Substitutions in a minibinder against segregation and condensation protein B

The target is segregation and condensation protein B from Oceanobacillus iheyensis.

Target sequence: MNMNEFKGVIEGLLFASGDEGVTAKQLSKILDIGLDTVEHILEELRFEYEREDRGLMIIQSNNIFHLATKPEHSSYFKRLIDSPRTSKMSQAALETLAIIAYRQPITRAEIDEIRGVRSERPVQTLITRNLIEETGRKDTVGRPVLFQTSKEFLTFFGLATLDDLPPLPENIDPDKEEREADLFFERFQDEV

Starting binder: SVVARLQYYADRYARTGDPEARRKMLELLAALFRRLLRRRLGGDPAADADEDDLEFRRARRRR

Backbone model:
């Protein structure tokens, strides 16, 4: 197999691997070629995708390589899928989406607990818009459904992977809110 | 508000693909989740709760 054939196979493997992506080490084993050769081919593909007339890009996160669409083209893909899913969403739907994005896999009861209100409607809205999906059941009494963000979520936010979500500030520390009697007091108060 | 700004930049990103709008949108998504965690500890109800949830919360917050 020549270098051009290896490049074509690697491109196909990136496409077929979907959201999970592949590592250079996996590609090296699959093709039975050196890791340096795989990395050289990936860099060639990355450079080729930087051309204005190409719509894909290679994203690397945690040694994993993925194919993704270019962020600057996102508006055209929205037209194909029919309207932006986030720009017209209610506050309840956006709050629910934010919770799932950062706490997935998560049940609706857990979402309700974070929001402090029932979230049946916003969860259904997000499913209907294909921004979240069911991903199994929690191994607890009742076996409630677990939710996660979909591939459409990544595309809509211009993310190659969930690791591209901004990290939460480490000092999101409830200490100050806890002192204000947040120490769960407000959850139980206000009947008076 | 964080939600209104998130809606604005999400729409702008969807229309234009502007990388700055994408960055702002993602920052606002994180800020929204952080605010929910802070509000949860403070006991405030979520905005846009449906009517059943609002009545449930009003009963708990009655003064």
């Amino acid at each position: 197999m020549n270098m051009n054939e290896f490049k074509g196979v690697i491109e196909g493997l990136l496409f077929a691997s979907g959201d999970e992506g592949v590592t250079a080490k996996q590609l090296s084993k699959i093709l039975d070629i050196g890791l340096d050769t795989v990395e050289h081919i990936l860099e060639e593909l990355r450079f080729e995708y930087e051309r204005e007339d190409r719509g894909l890009m290679i994203i690397q996160s945690n040694n994993i390589f993925h194919l993704a669409t270019k962020p600057e083209h996102s508006s055209y893909f929205k037209r194909l899928i029919d309207s932006p899913r986030t720009s017209k969403m209610s506050q309840a739907a956006l709050e629910t989406l934010a919770i799932i994005a950062y706490r997935q896999p998560i049940t609706r009861a857990e979402i309700d607990e974070i929001r402090g209100v029932r979230s049946e409607r916003p969860v259904q809205t997000l499913i209907t818009r294909n921004l979240i999906e069911e991903t199994g059941r929690k191994d607890t009494v009742g076996r409630p459904v677990l939710f996660q963000t979909s591939k459409e979520f990544l595309t809509f936010f211009g993310l190659a992977t969930l690791d591209d979500l901004p990290p939460l500030p480490e000092n999101i520390d409830p200490d100050k809110e806890e002192r204000e009697a947040d120490l769960f007091f407000e959850r139980f108060q206000d009947e008076v | 508000s964080v939600v209104a700004r998130l809606q604005y930049y999400a729409d702008r990103y969807a229309r234009t693909g502007d990388p700055e709008a994408r960055r702002k949108m993602l920052e606002l998504l994180a800020a929204l989740f952080r605010r929910l965690l802070r509000r949860r500890l403070g006991g405030d109800p979520a905005a846009d709760a449906d009517e059943d949830d609002l009545e449930f919360r009003r009963a708990r917050r009655r003064r």

Every structure and outcome here is a computed prediction, not a measurement.

Q: Which way does predicted affinity move when the binder gets p.Val3Ala/p.Thr16Asn/p.Glu27Gln?

A: Sharply downward, so the starting design remains the running best. Binder Val3 originally rests against target Gln91, while the other two positions hardly engage. Alanine may be too small to keep that contact, but the candidate yields no reliable pose to check.

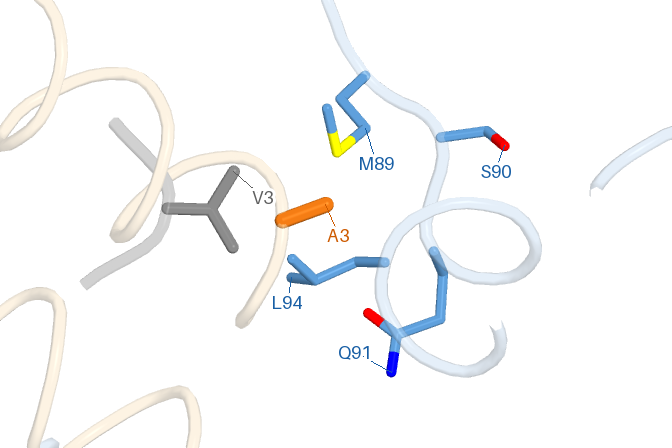
The p.Val3Ala site near target Gln91 and Leu94, with the old side chain gray, the new one orange and target residues blue. Only one of the repeated predictions is pictured each time, with dashes for its possible hydrogen bonds; some don't hold up in repeat predictions, and the text doesn't count them.

Q: Does p.Asp11Thr/p.Arg22Asn/p.Gly42Tyr compromise predicted binding relative to the running best?

A: No, it matches it, and is not kept. In a shifted pose, binder position 22 moves its hydrogen bond from the backbone of target Gly158 to that of Phe157. The new tyrosine bonds to the backbone of target Pro174, with no net benefit.

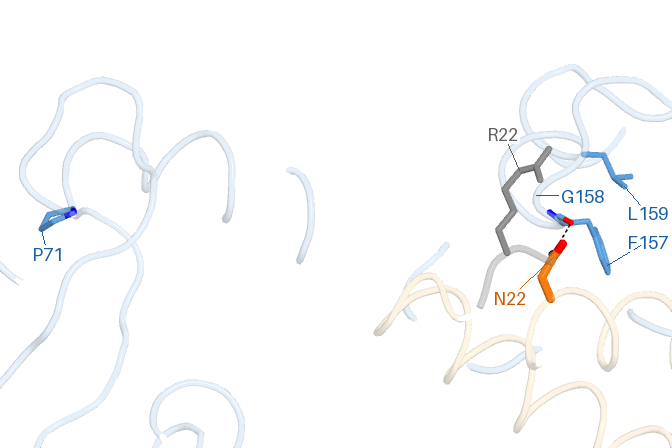
The p.Arg22Asn site beside target Phe157, Gly158 and Leu159.

Q: Should I prioritize p.Val2Ile/p.Arg5Ala/p.Leu37Glu when choosing which binders to make?

A: Yes; predicted binding rises, and this becomes the running best. Binder Leu37 only grazes target Arg103, whereas glutamate forms a salt bridge with it. Binder Ile2 also reaches target Glu178 and the pose shifts, so the charge pairing cannot take sole credit.

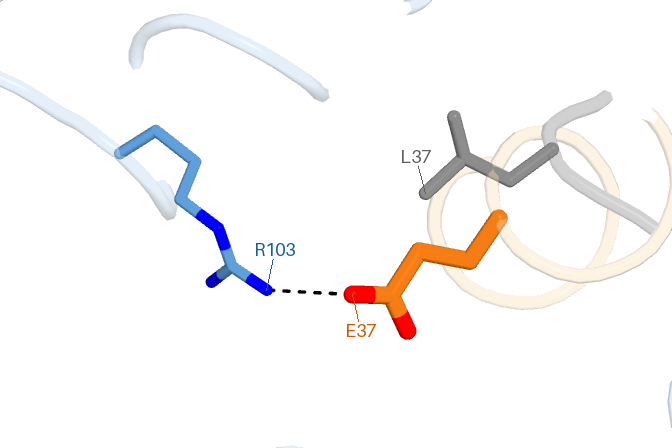
The p.Leu37Glu site with target Arg103, the old binder overlaid on the new pose.

Q: Does p.Gln7Asn/p.Arg40Tyr leave predicted binding unchanged?

A: No, it goes up, and both substitutions carry forward. Binder Asn7 keeps the hydrogen bond to the backbone of target Met89 and lies against Lys88 instead of Leu94. Binder Tyr40 gives up a salt bridge to target Glu113 and rests against Glu113 and Ile114. The pose also moves, leaving the source of the gain unclear.

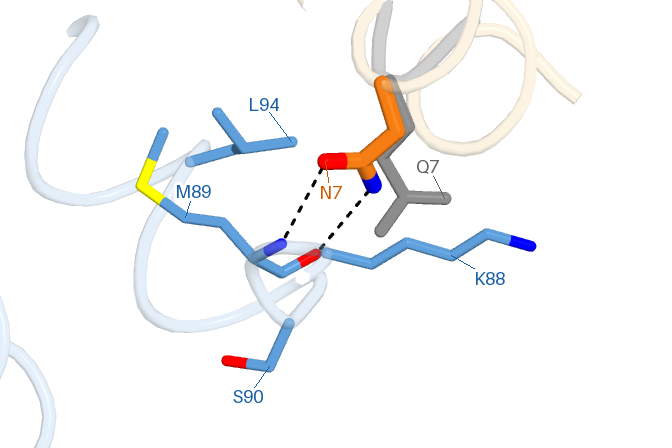
The p.Gln7Asn site among target Lys88, Met89 and Leu94.

Q: Is p.Ala5Trp/p.Met25Leu/p.Arg34Ile something I'd regret ordering?

A: Not really; predicted binding is about the same, and the running best stands. The tryptophan spreads over target Ala181, Asp182 and Phe185, while the leucine loses target Phe156. Binder Ile34 still touches target Leu168, Ile172 and Pro174, but cannot make arginine's hydrogen bond to the Pro169 backbone. Gains and losses may cancel.

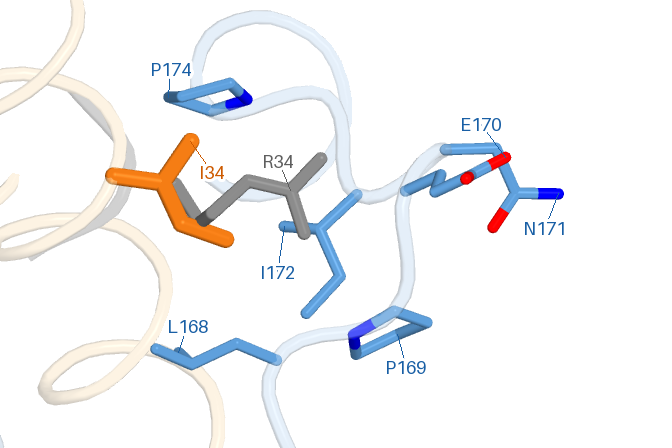
The p.Arg34Ile site with target Leu168, Pro169, Ile172 and Pro174.

Q: Before I put p.Ser1Asn/p.Ala5Glu/p.Arg62Asn on the order sheet, is it expected to hurt binding?

A: No, it's essentially neutral, and is not adopted. The pose shifts, and the binder's first residue loses its backbone hydrogen bond to target Asp182. None of the new residues holds a steady contact, though a new salt bridge from binder Arg15 to target Asp82 may compensate.

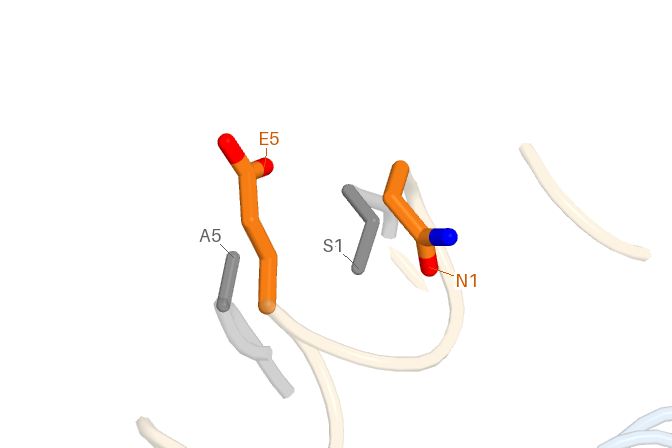
The p.Ser1Asn/p.Ala5Glu sites, the old binder overlaid on the new pose, with no target residue near enough to draw.

Q: Which way does predicted affinity move with p.Leu28Ala/p.Ala49Leu/p.Arg57Glu?

A: Upward, making this the running best. In a shifted pose, binder Ala28 meets target Phe185, and Leu49 in the binder's loop meets target Val117. Binder Ile2 and Ala5 also pick up target Phe185 and Phe188, respectively, while position 57 stays out of contact. These hydrophobic pairings plausibly explain the gain together.

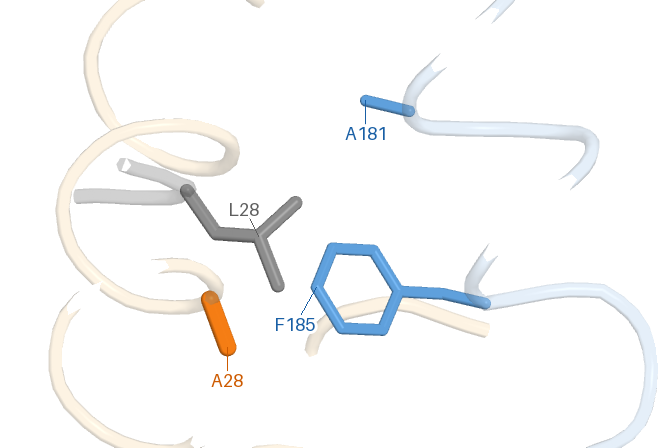
The p.Leu28Ala site beside target Ala181 and Phe185.

Q: Does p.Tyr8Trp/p.Arg22Gln/p.Asp53Trp compromise modelled binding relative to the running best?

A: Yes, slightly, so it is set aside. Binder Trp8 retains the contact with target Phe188, and binder Gln22 still bonds to the target backbone. The likeliest cost is at binder position 53, where tryptophan gives up aspartate's salt bridge to target Arg115 and finds no replacement.

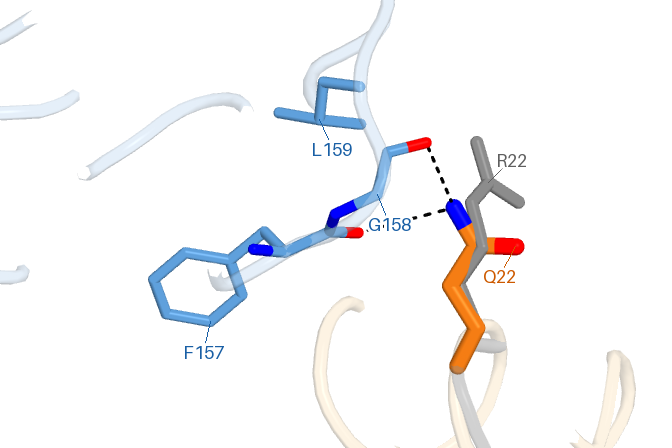
The p.Arg22Gln site with target Phe157, Gly158 and Leu159.

Q: Should I prioritize p.Asn7Gln/p.Ala30Ser?

A: There's no particular reason to; predicted binding is about level, and the running best stays. Either amide at binder position 7 bonds to the backbone of target Met89, and either small residue at 30 fits against target Pro166. Asparagine therefore seems to have little edge over glutamine here.

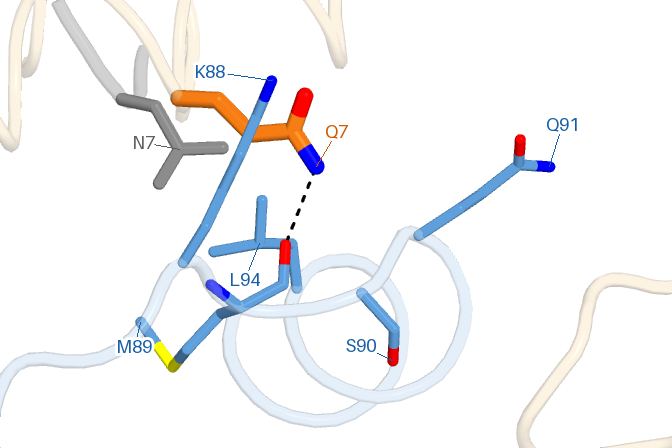
The p.Asn7Gln site near target Lys88, Met89 and Leu94.

Q: Does p.Tyr9Trp/p.Asp50Asn leave predicted binding unchanged?

A: Yes, essentially, and neither substitution is kept. As the pose shifts, the ring at binder position 9 moves from target Phe188 to Phe184. Binder Asn50 stays against target Gln91 without aspartate's hydrogen bonds to the Gln91 and Ala92 backbone, suggesting those bonds are dispensable.

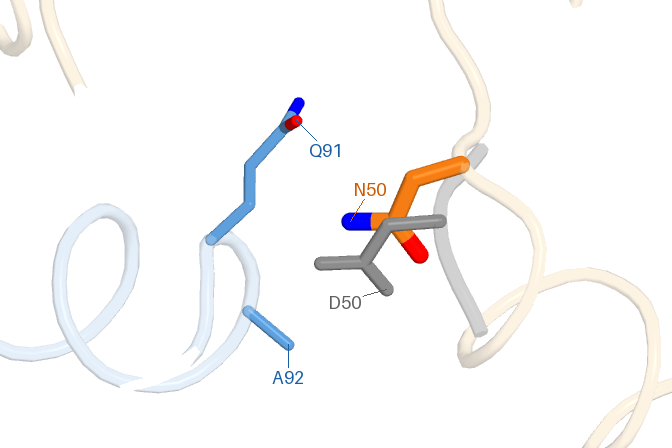
The p.Asp50Asn site with target Gln91 and Ala92, the old binder overlaid on the new pose.

Q: Would I regret ordering p.Ser1Tyr/p.Phe33Gln/p.Ala46Thr?

A: Probably; predicted binding gets far worse, and the candidate is dropped. Phe33, on the binder's second helix, nestles among target Ala98, Ile99, Tyr102, Arg103 and Leu168. Glutamine reaches most of them, but a polar amide probably suits this largely hydrophobic pocket poorly. The pose also shifts and binder Ser1's hydrogen bonds disappear, so the blame may be shared.

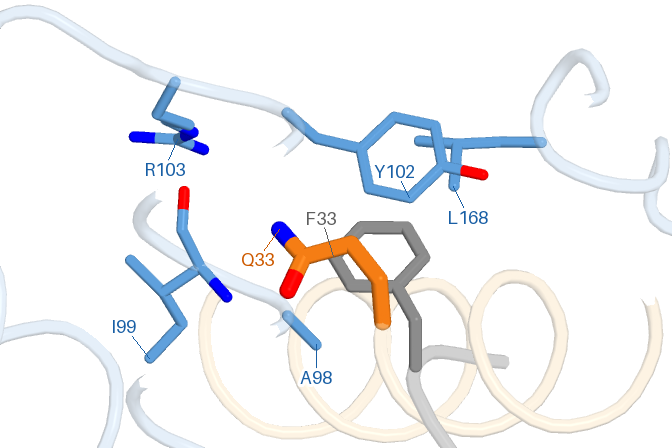
The p.Phe33Gln site among target Ala98, Ile99, Tyr102, Arg103 and Leu168.

Q: Before I order p.Arg22Gln/p.Glu37Ile/p.Ala46Pro, is it predicted to hurt binding?

A: No, it's about neutral, and the running best holds. Binder Gln22 keeps the bond to the backbone of target Gly158, while binder Ile37 trades the salt bridge with target Arg103 for hydrophobic contact with Ile114. Binder Arg34 and Arg35 lose their salt bridges too, without evident cost.

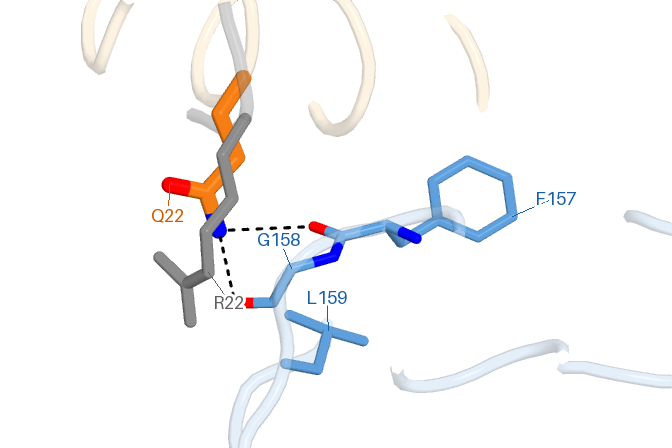
The p.Arg22Gln site next to target Phe157, Gly158 and Leu159.

Q: Which way does computed affinity move with p.Val3Asn/p.Asn7Met/p.Ala47Asp?

A: Steeply downward, so nothing carries forward. Binder Met7 cannot make the side-chain hydrogen bond to the backbone of target Met89. Binder Asn3 bonds to target Gln91 but puts a polar group against Leu94. Either could be costly, whereas binder position 47 has little contact to lose.

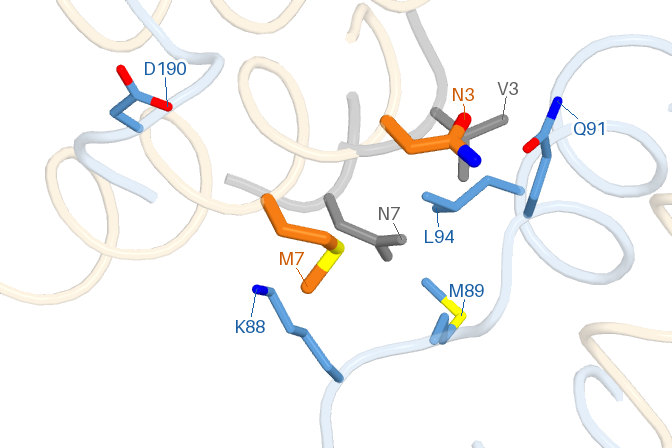
The p.Val3Asn/p.Asn7Met sites with target Lys88, Met89, Gln91 and Leu94.

Q: Does p.Val3Gln/p.Arg15Lys/p.Asp50Leu compromise predicted binding relative to the running best?

A: Yes, severely, and it is discarded. Binder position 3 again places an amide against target Gln91 and Leu94. In the shifted pose, binder Lys15 touches target Pro84, and binder Leu50 leaves target Gln91 and Ala92 for Glu178. Losing Val3 is the thread shared with two earlier large drops, though it is never tested alone.

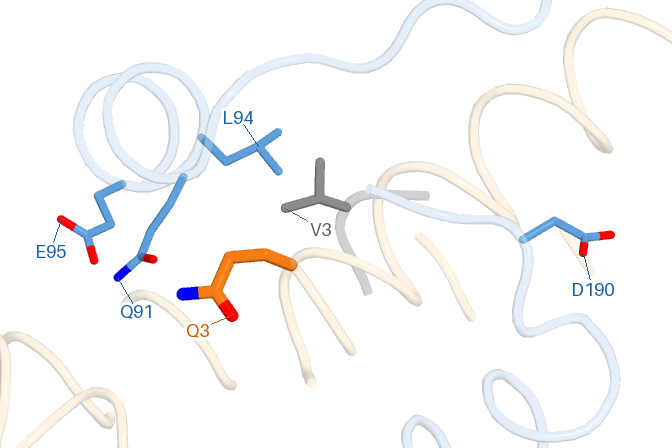
The p.Val3Gln site near target Gln91, Leu94 and Glu95.

Q: Should I prioritize p.Glu37Arg/p.Tyr40Ala/p.Phe56Glu?

A: Not especially; predicted binding barely changes, and the running best remains. The pose shifts, and binder Arg37 bonds to the backbone of target Pro169 and Asn171 instead of pairing with Arg103. Binder Ala40 still touches target Ile114, while position 56 loses target Arg118. Neither aromatic ring appears essential in this combination.

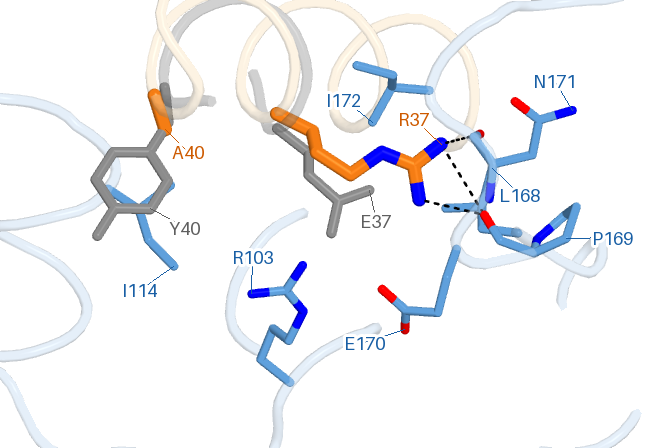
The p.Glu37Arg/p.Tyr40Ala sites with target Arg103, Ile114, Pro169 and Asn171.

Q: Does p.Ser1Val/p.Arg34Met/p.Arg35Leu leave predicted binding unchanged?

A: No, it falls a long way, and the candidate is not kept. The binder loses Ser1's hydrogen bonds to target Phe185 and Asp190, plus the two arginines' salt bridges to target Glu177 and Asp182. Both bridges vanish harmlessly in an earlier candidate, so the cause may instead be losing Ser1, or losing positive charge near this acidic stretch.

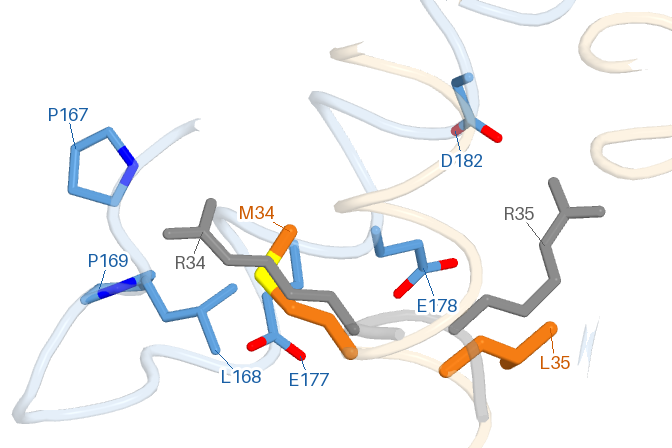
The p.Arg34Met/p.Arg35Leu sites near target Leu168, Glu177 and Asp182.

Q: Is p.Asn7Gly/p.Ala10Asn/p.Arg35Gln something I'd regret ordering?

A: Probably; predicted binding is much weaker, and the running best stands. No dependable pose emerges, so only the old contacts offer clues. Glycine removes the side chain that bonds to target Met89 and may loosen the binder's first helix. Binder Asn10 may crowd target Phe156, and binder Gln35 has no charge to pair with target Asp182.

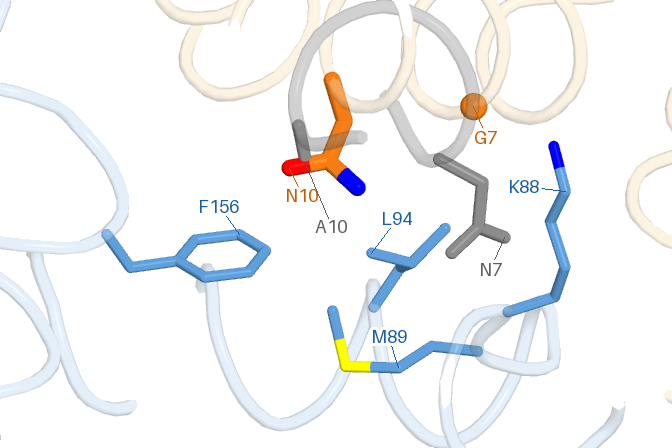
The p.Asn7Gly/p.Ala10Asn sites with target Lys88, Met89, Leu94 and Phe156.

Q: Before I order p.Tyr13Ser/p.Asp50Gln/p.Asp52Thr, is it expected to hurt binding?

A: Yes, predicted binding suffers, and it is not adopted. Binder Ser13 no longer reaches target Gly158, and binder Thr52 loses both a hydrogen bond to target Ser90 and a salt bridge to Arg121. In the shifted pose, binder Gln50 moves to target Asp182 and Phe185, apparently without making up the difference.

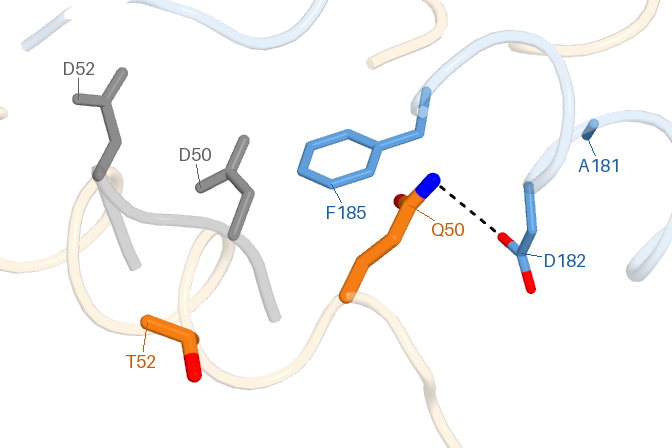
The p.Asp50Gln/p.Asp52Thr sites with target Ala181, Asp182 and Phe185, the old binder overlaid on the new pose.

The best design overall carries p.Val2Ile/p.Arg5Ala/p.Gln7Asn/p.Leu28Ala/p.Leu37Glu/p.Arg40Tyr/p.Ala49Leu/p.Arg57Glu. Its predicted binding is far better than the starting design's, and its interface is modelled with confidence.

Final binder: SIVAALNYYADRYARTGDPEARRKMLEALAALFRRLERRYLGGDPAADLDEDDLEFERARRRR

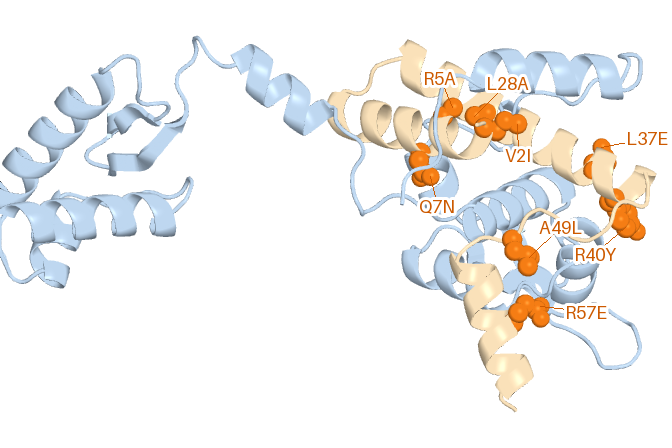
The final complex, with the target pale blue, the binder pale orange and side chains that differ from the start as orange spheres.

So what does this target want? The predictions favor a hydrophobic face on the binder's second helix. Binder Met25, Leu26 and Leu29 cover target Phe157, while binder Leu32, Phe33 and Leu36 lie along the target helix bearing Glu95, Ala98 and Ile99. They also favor nonpolar contact with target Phe185, supplied by binder Ile2, Ala5 and Ala28, and with target Val117, supplied by binder Leu49. Because substitutions always come in groups, each single-position preference is an inference.

On the binder's first helix, the favored designs have valine at 3 and an amide at 7 that can bond to the backbone of target Met89. They keep binder Arg35 near target Asp182, and binder Asp52 and Asp53 facing target Arg121 and Arg115. There is more freedom at binder position 22, where arginine, asparagine and glutamine all bond to the target backbone, and at 37 and 40, which tolerate quite different side chains.

The predictions argue against shrinking binder Val3 or making it polar, putting a polar residue in place of Phe33, or removing the amide at 7. They also suggest caution about hydrophobic replacements for binder Ser1, and about stripping the charges from positions 35, 52 and 53.